Student: The target is mitochondrial glutaredoxin-2: MASPKAVEVKNLISSDKVVIFSKTYCPYCKLAKEIFDKLKENYTAIELDLRDDGEEIQGILGEITGAKTVPRVFVKGNCLGGGSDVKTLYEKGELKTLVDA

The starting nanobody, numbered sequentially along its chain, is: QVQLVESVGGLVQPGDSLRLSCAASGPIFFNNNMAWFRQVPGKEREFVSHINILGDTKYADSVEGRFTISRDSAKRTVYLQMNTLAPEDTAAYYCAAVLYAKRGDEPYFIIRSWGQGTLVTVSS

Backbone model:
Amino acid sequence: MASPKAVEVKNLISSDKVVIFSKTYCPYCKLAKEIFDKLKENYTAIELDLRDDGEEIQGILGEITGAKTVPRVFVKGNCLGGGSDVKTLYEKGELKTLVDA
Amino acid sequence: QVQLVESVGGLVQPGDSLRLSCAASGPIFFNNNMAWFRQVPGKEREFVSHINILGDTKYADSVEGRFTISRDSAKRTVYLQMNTLAPEDTAAYYCAAVLYAKRGDEPYFIIRSWGQGTLVTVSS
């Protein structure tokens, strides 16, 4: 059985077309947000540095995604990785294809 | 560098079972969904099975009920358990790292990486 917090994190992942687990002043988080702005796509940013449970969420993301770092970017439930991974998908046109699919 | 490595396939008899594995690097395993495709020589690769990072699975109609996809995050490995094999299952099997979406009722895959493939032969 998944813990209540793990269930909450999975629900957050599914809460929008684009979900970015983020910290407000993280440069790679800003990069990821700018990429979605260029695509004219709305996103939900979950600012872990503004939440009391931010570290707990990061721990669960580490278990689910193999990495605790921000950003952790999800599109339609697909984990795309961090900011550099999103940039790579964007440059290949694959991010636009996924978002529009 | 090789990022997806399938286990050795094999030659089996009709009705036999075989388990394939696919080891992936951490970034590939975690930043993608994992899938199996297969290809009979002279035909296009066809979808077999898919598993996302949350453990949700999908199967082609032709294998549902006989094949099971699973993942082991600690080993960064995805498996395909193939039961009740028939000659029609003879193909090269490919592990793939994919992104998944739907177009209406149809699955849509962006293939990001392929394994090298492994041959499964079910004798007739």
């Amino acid at each position: 059985m998944a813990s209540p917090k793990a269930v909450e994190v999975k629900n957050l992942i599914s809460s929008d077309k684009v979900v970015i687990f983020s910290k407000t002043y993280c440069p790679y988080c800003k990069l990821a947000k700018e990429i979605f702005d260029k695509l004219k796509e709305n996103y939900t940013a979950i600012e872990l540095d503004l939440r009391d449970d931010g570290e707990e969420i990061q721990g669960i993301l580490g278990e689910i995604t193999g990495a605790k770092t921000v950003p952790r970017v999800f599109v339609k439930g697909n984990c795309l990785g961090g900011g550099s991974d999103v940039k790579t998908l964007y440059e290949k046109g694959e991010l636009k294809t996924l978002v529009d699919a | 560098q090789v990022q997806l490595v399938e286990s050795v396939g094999g030659l089996v008899q009709p009705g036999d079972s075989l388990r394939l594995s696919c080891a992936a690097s951490g970034p590939i395993f975690f930043n993608n969904n994992m899938a199996w495709f297969r290809q009979v020589p002279g035909k296009e690769r066809e979808f077999v099975s898919h598993i996302n990072i949350l453990g949700d699975t999908k199967y082609a109609d032709s294998v549902e009920g006989r094949f099971t996809i699973s993942r082991d995050s600690a080993k960064r490995t995805v498996y395909l358990q193939m039961n009740t094999l028939a000659p029609e299952d003879t193909a090269a099997y490919y592990c793939a790292a994919v992104l998944y979406a739907k177009r209406g009722d149809e699955p849509y895959f962006i293939i990001r990486s392929w394994g090298q493939g492994t041959l499964v032969t079910v004798s007739s």

All structures and changes in binding here are predictions, not measurements.

The first trial is A101M, in the nanobody's CDR3. How does it fare?

Tutor: It ranks far lower than the starting design. The binder's Ala101 only grazes the target's Lys76, Leu98 and Ala101, and with methionine there the model finds no reliable arrangement of the complex. The long side chain may need more room than this spot offers.

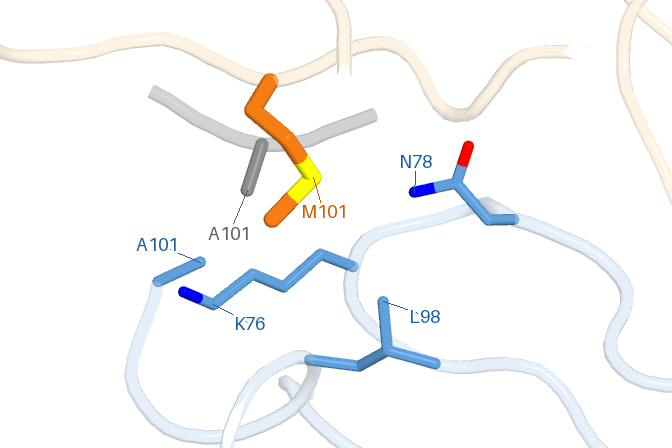
A101M near target Lys76, Asn78, Leu98 and Ala101, with the old side chain gray, the new one orange and target residues blue. Throughout, dashed lines are the polar contacts of just the one model drawn; the discussion ignores those that don't recur across predictions.

Student: What about Y100H, next door?

Tutor: That is a large predicted loss. The binder's Tyr100 makes a backbone hydrogen bond to the target's Asn78, while the histidine variant cannot be placed with confidence. Histidine has the same backbone, so that bond alone doesn't explain the result.

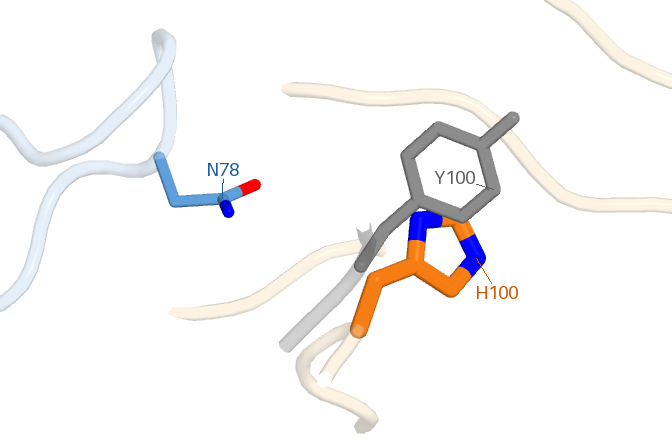
Y100H beside target Asn78.

Student: And L54I, in CDR2?

Tutor: The nanobody is much less likely to bind, by the model. Its Leu54 rests against Lys10 and Ile64, both in target helices, and isoleucine leaves the docking uncertain. The two are equally large, but isoleucine branches right beside the backbone, which may be the wrong shape here.

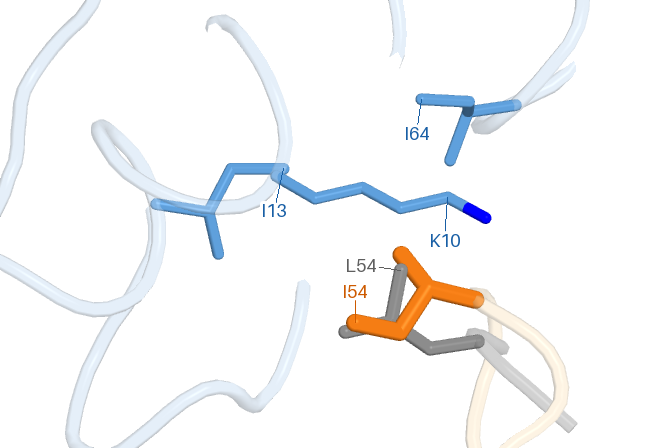
L54I with target Lys10, Ile13 and Ile64.

Student: What does Y108N do in CDR3?

Tutor: It ranks about level with the incumbent, still the starting design. The binder's Tyr108 lies against the target's Thr97 and Ala101, whereas asparagine just brushes that alanine. The ring's contacts apparently contribute little.

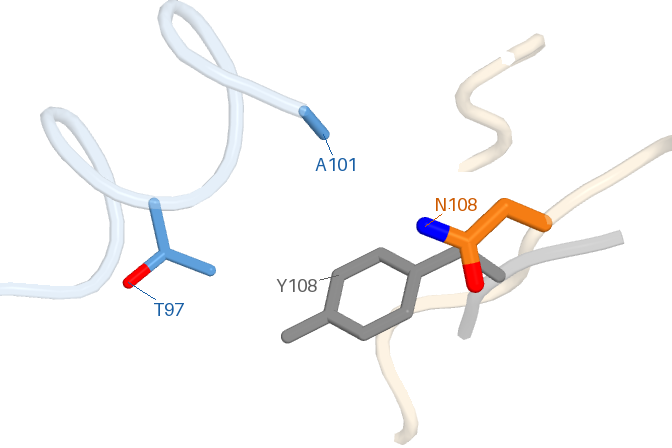
Y108N near target Thr97 and Ala101.

Student: How does L99T, also in CDR3, compare?

Tutor: It comes out far behind in the prediction. The binder's Leu99 nestles against the target's Asn78, Leu80 and Leu98, and no dependable complex emerges with threonine. A shorter, more polar side chain probably cannot cover those two leucines.

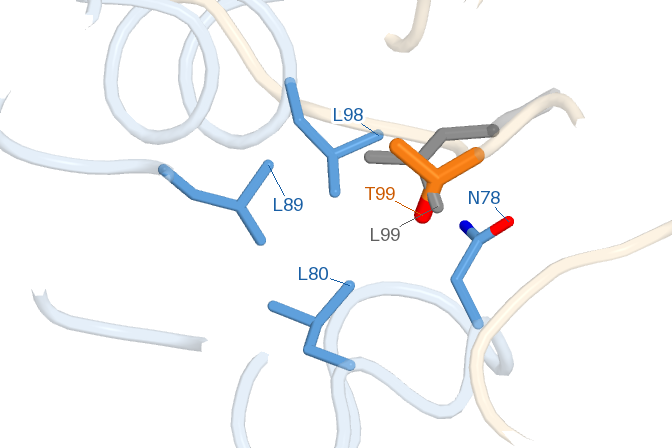
L99T laid onto the earlier design's pose, with target Asn78, Leu80, Leu89 and Leu98.

Student: Suppose we make Y108D.

Tutor: The prediction is essentially unchanged. Like asparagine, aspartate gives up the tyrosine's packing and keeps only a faint touch on the target's Ala101. Even a negative charge seems tolerated here, but it brings no advantage, so Tyr108 stays.

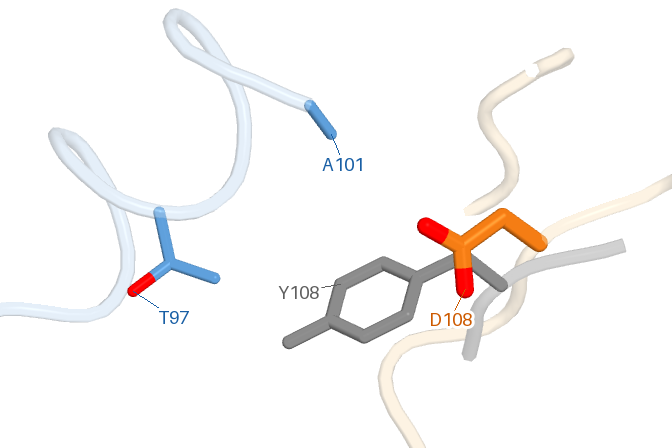
Y108D near target Thr97 and Ala101.

Student: What happens with F30G, in CDR1?

Tutor: It is predicted to impair binding severely. The binder's Phe30 covers the target's Thr65 and Gly66, where a helix gives way to a loop. With glycine, the model has no firm placement for the nanobody. Removing the ring takes away packing surface and may also loosen CDR1.

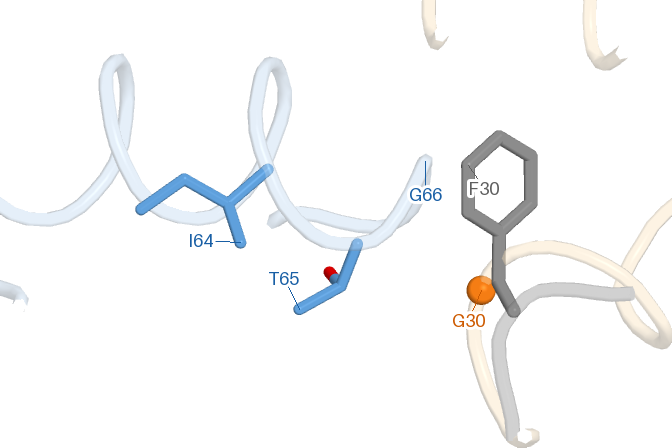
F30G with target Ile64, Thr65 and Gly66.

Student: And I110S, in CDR3?

Tutor: This ranks far below the incumbent. The binder's Ile110 sits against Thr97 and Leu98 on a target helix, and the serine variant yields no trustworthy complex. Serine is likely too small and polar to shield that surface from water.

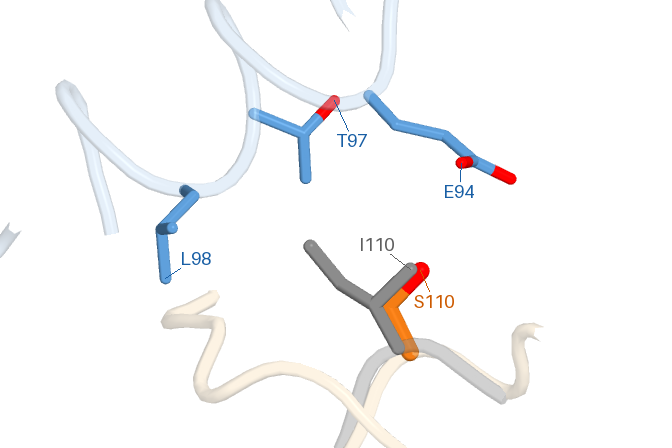
I110S laid onto the earlier design's pose, with target Glu94, Thr97 and Leu98.

Student: What about I110R at the same position?

Tutor: It too is a large predicted loss, again with no settled binding mode. Arginine has ample length, and the target's Glu94 is nearby, yet it cannot stand in for isoleucine. Together with serine, this suggests that the contact with the target's Leu98 calls for a nonpolar side chain.

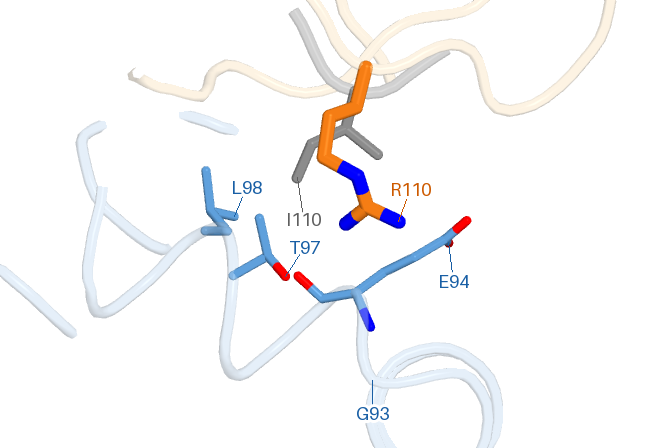
I110R laid onto the earlier design's pose, with target Gly93, Glu94, Thr97 and Leu98.

Student: How does R112F do, further along CDR3?

Tutor: By the model, it makes binding far less likely. The binder's Arg112 leans on the target's Leu89 and forms a salt bridge with Glu94. Phenylalanine could in principle pack against leucine, but it has no charge to offer glutamate, and the variant's position on the target is unresolved.

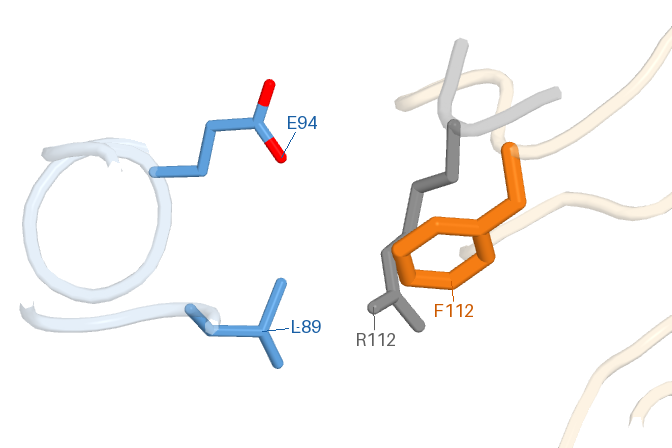
R112F with target Leu89 and Glu94.

Student: And R112H?

Tutor: It ranks lower, though less drastically. Histidine holds no lasting contact with the target, so the Leu89 packing and Glu94 salt bridge both go, and a new contact between binder Leu54 and target Ile13 doesn't make up for them. Histidine is shorter than arginine and mostly neutral, so reach and positive charge may both matter.

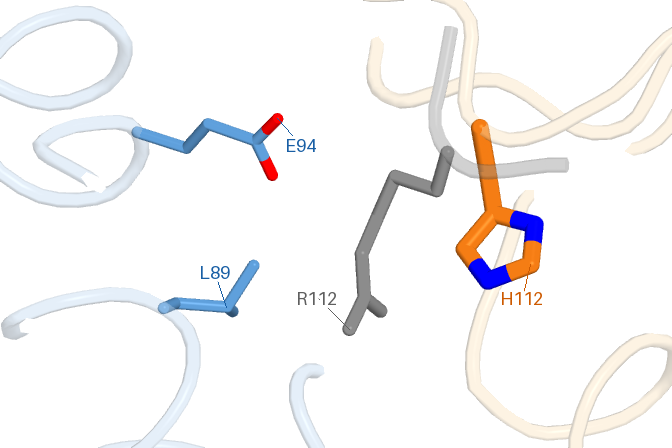
R112H with target Leu89 and Glu94.

Student: What does L99N give?

Tutor: The prediction puts it far behind. Where leucine meets the target's Asn78, Leu80 and Leu98, asparagine leaves the model unsure of the whole complex. It is close to leucine in size, so the likely trouble is a polar amide facing a largely greasy patch.

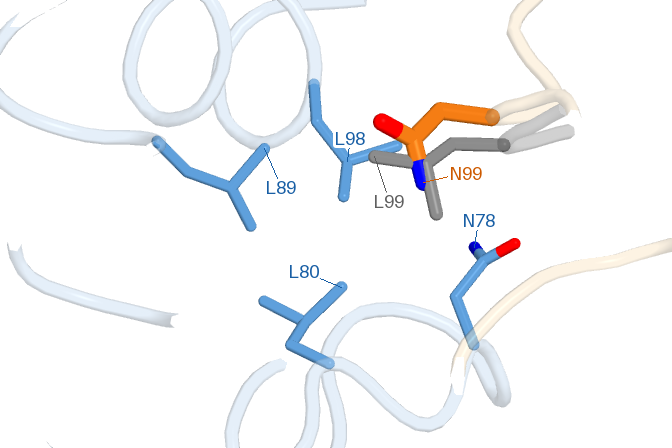
L99N laid onto the earlier design's pose, with target Asn78, Leu80, Leu89 and Leu98.

Student: How does L54F fare?

Tutor: It is predicted to improve binding and becomes the incumbent. Phenylalanine keeps leucine's contacts with the target's Lys10 and Ile64 and adds Ile13, although the neighboring binder Ile53 loses its packing on Ile64 and Thr65. A broad ring plausibly spans this surface better, while avoiding isoleucine's branch beside the backbone.

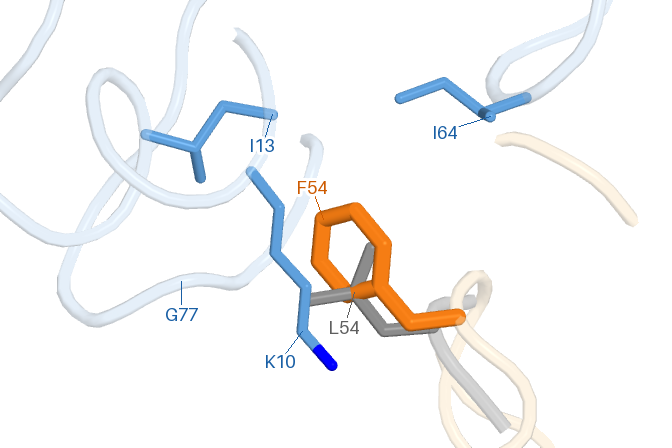
L54F with target Lys10, Ile13, Ile64 and Gly77.

Student: With Phe54 in place, what about N31T in CDR1?

Tutor: That ranks far lower. The binder's Asn31 lies against Leu80 on a target strand, while threonine only skims Cys79 and Gly81. Binder Leu99 picks up target Leu89, but that doesn't compensate. Threonine's branched shape may keep it from settling on Leu80.

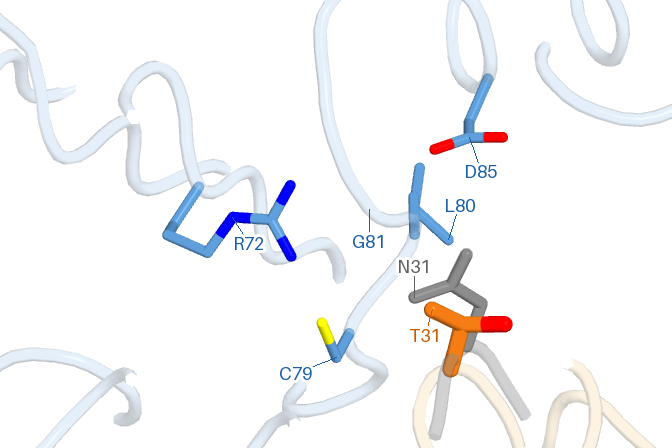
N31T with target Arg72, Cys79, Leu80, Gly81 and Asp85.

Student: And L99Y?

Tutor: It comes out ahead in the prediction and is carried forward with Phe54. Tyrosine meets the same target residues as leucine, Asn78, Leu80 and Leu98, while binder Arg112 loses its packing on Leu89. The contacts alone don't explain the gain. The ring may cover the patch more fully, offering nonpolar surface that threonine and asparagine lack.

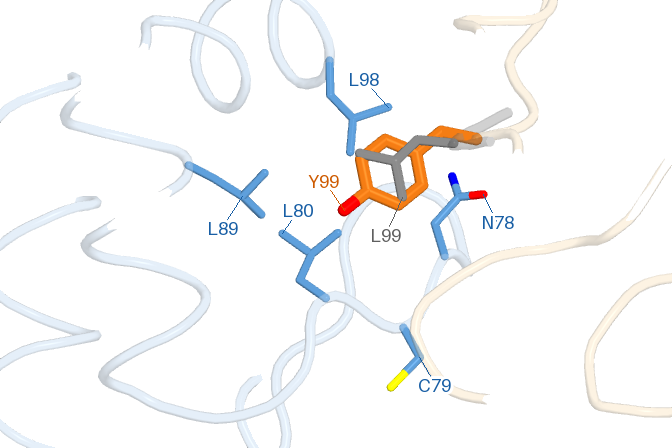
L99Y with target Asn78, Cys79, Leu80, Leu89 and Leu98.

Student: What does Y100S do on that background?

Tutor: It is a predicted loss. Serine retains the backbone hydrogen bond to the target's Asn78, but the salt bridge between binder Arg112 and target Glu94 disappears. Perhaps the side chain at 100 helps hold CDR3 in shape, so that changing it is felt further along the loop.

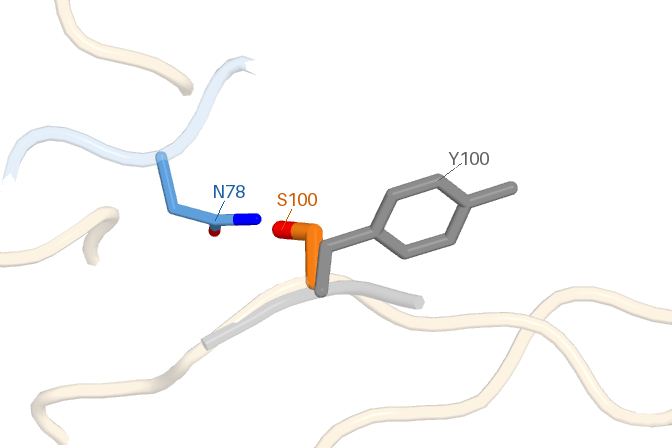
Y100S beside target Asn78.

Student: How about A101V?

Tutor: It ranks higher, and this design takes over as the incumbent. The binder's alanine only grazes the target's Lys76 and Ala101, whereas valine packs against that target alanine, and binder Tyr108 loses its contact with it. A compact hydrophobic group seems to fill a space that may not accommodate methionine, though methionine was tried in the starting design.

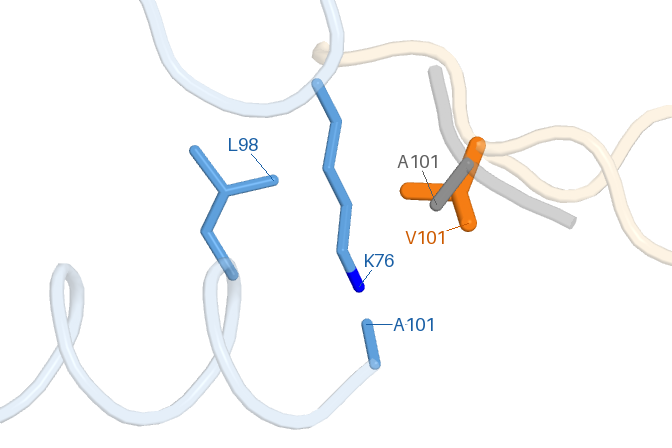
A101V with target Lys76, Leu98 and Ala101.

Student: What is the result for Y100F?

Tutor: There is no appreciable predicted change, so the incumbent stays. The backbone hydrogen bond to the target's Asn78 persists. Phenylalanine lacks only tyrosine's hydroxyl, which therefore appears dispensable.

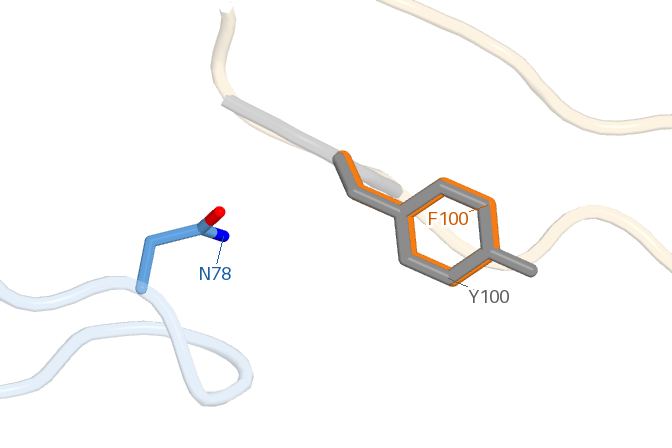
Y100F beside target Asn78.

Student: And Y100M?

Tutor: It ranks about the same, and Tyr100 is kept. Methionine also preserves the backbone bond to the target's Asn78, so a ring seems unnecessary. What tyrosine, phenylalanine and methionine share is largely nonpolar bulk, which may support the loop in a way that small serine and polar histidine do not.

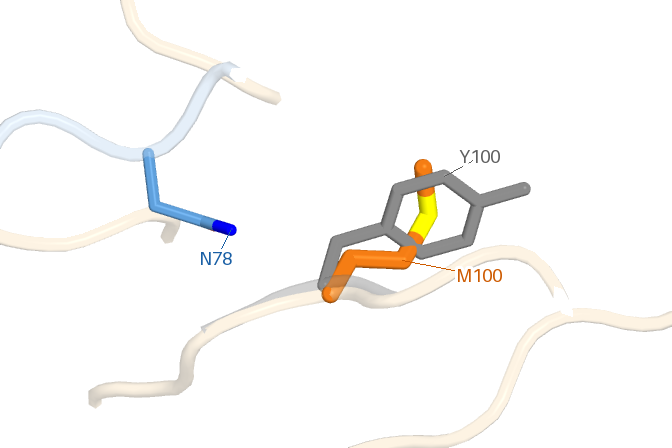
Y100M beside target Asn78.

Student: Which design is best overall?

Tutor: The one carrying L54F, L99Y and A101V, which ranks far above the start and has a confidently predicted interface. Its sequence is: QVQLVESVGGLVQPGDSLRLSCAASGPIFFNNNMAWFRQVPGKEREFVSHINIFGDTKYADSVEGRFTISRDSAKRTVYLQMNTLAPEDTAAYYCAAVYYVKRGDEPYFIIRSWGQGTLVTVSS

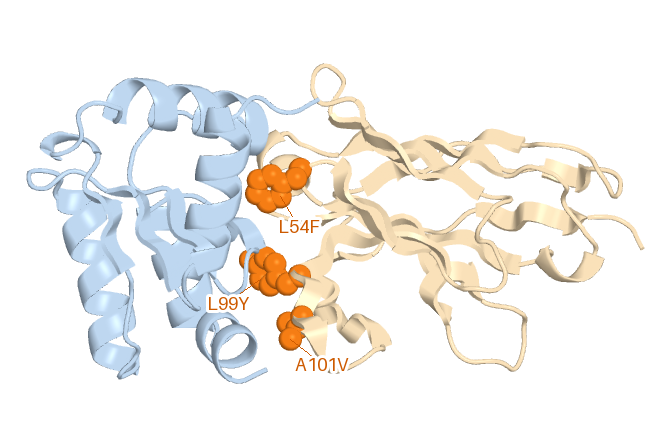
The final complex, with the target pale blue, the binder pale orange and the side chains that differ from the start as orange spheres.

Student: So what does this target want from a binder?

Tutor: The predictions favor well-fitted hydrophobic side chains, supported by polar anchors. The target's Leu80 and Leu98 take an aromatic ring at binder position 99, with nonpolar Ile110 also covering Leu98. The target's Lys10, Ile13 and Ile64 suit phenylalanine at 54, and its Ala101 suits a compact valine at binder position 101. In CDR1, keep Phe30 over the target's Thr65 and Gly66, and Asn31 against its Leu80.

Among the polar contacts, the model favors a long, positive Arg112 paired with the target's Glu94. The target's Asn78 hydrogen-bonds to binder Asn33 and to the backbone at 100, where a bulky, mostly nonpolar side chain does best. The final model also has a salt bridge from binder Asp56 to target Lys10, though no trial tests Asp56 or Asn33. Position 108 appears permissive.

The predictions argue against short polar residues at 99, serine or arginine at 110, and serine or histidine at 100. They also disfavor stripping the ring from 30, removing the charge at 112, placing long methionine at 101, and branching beside the backbone at 31 or 54.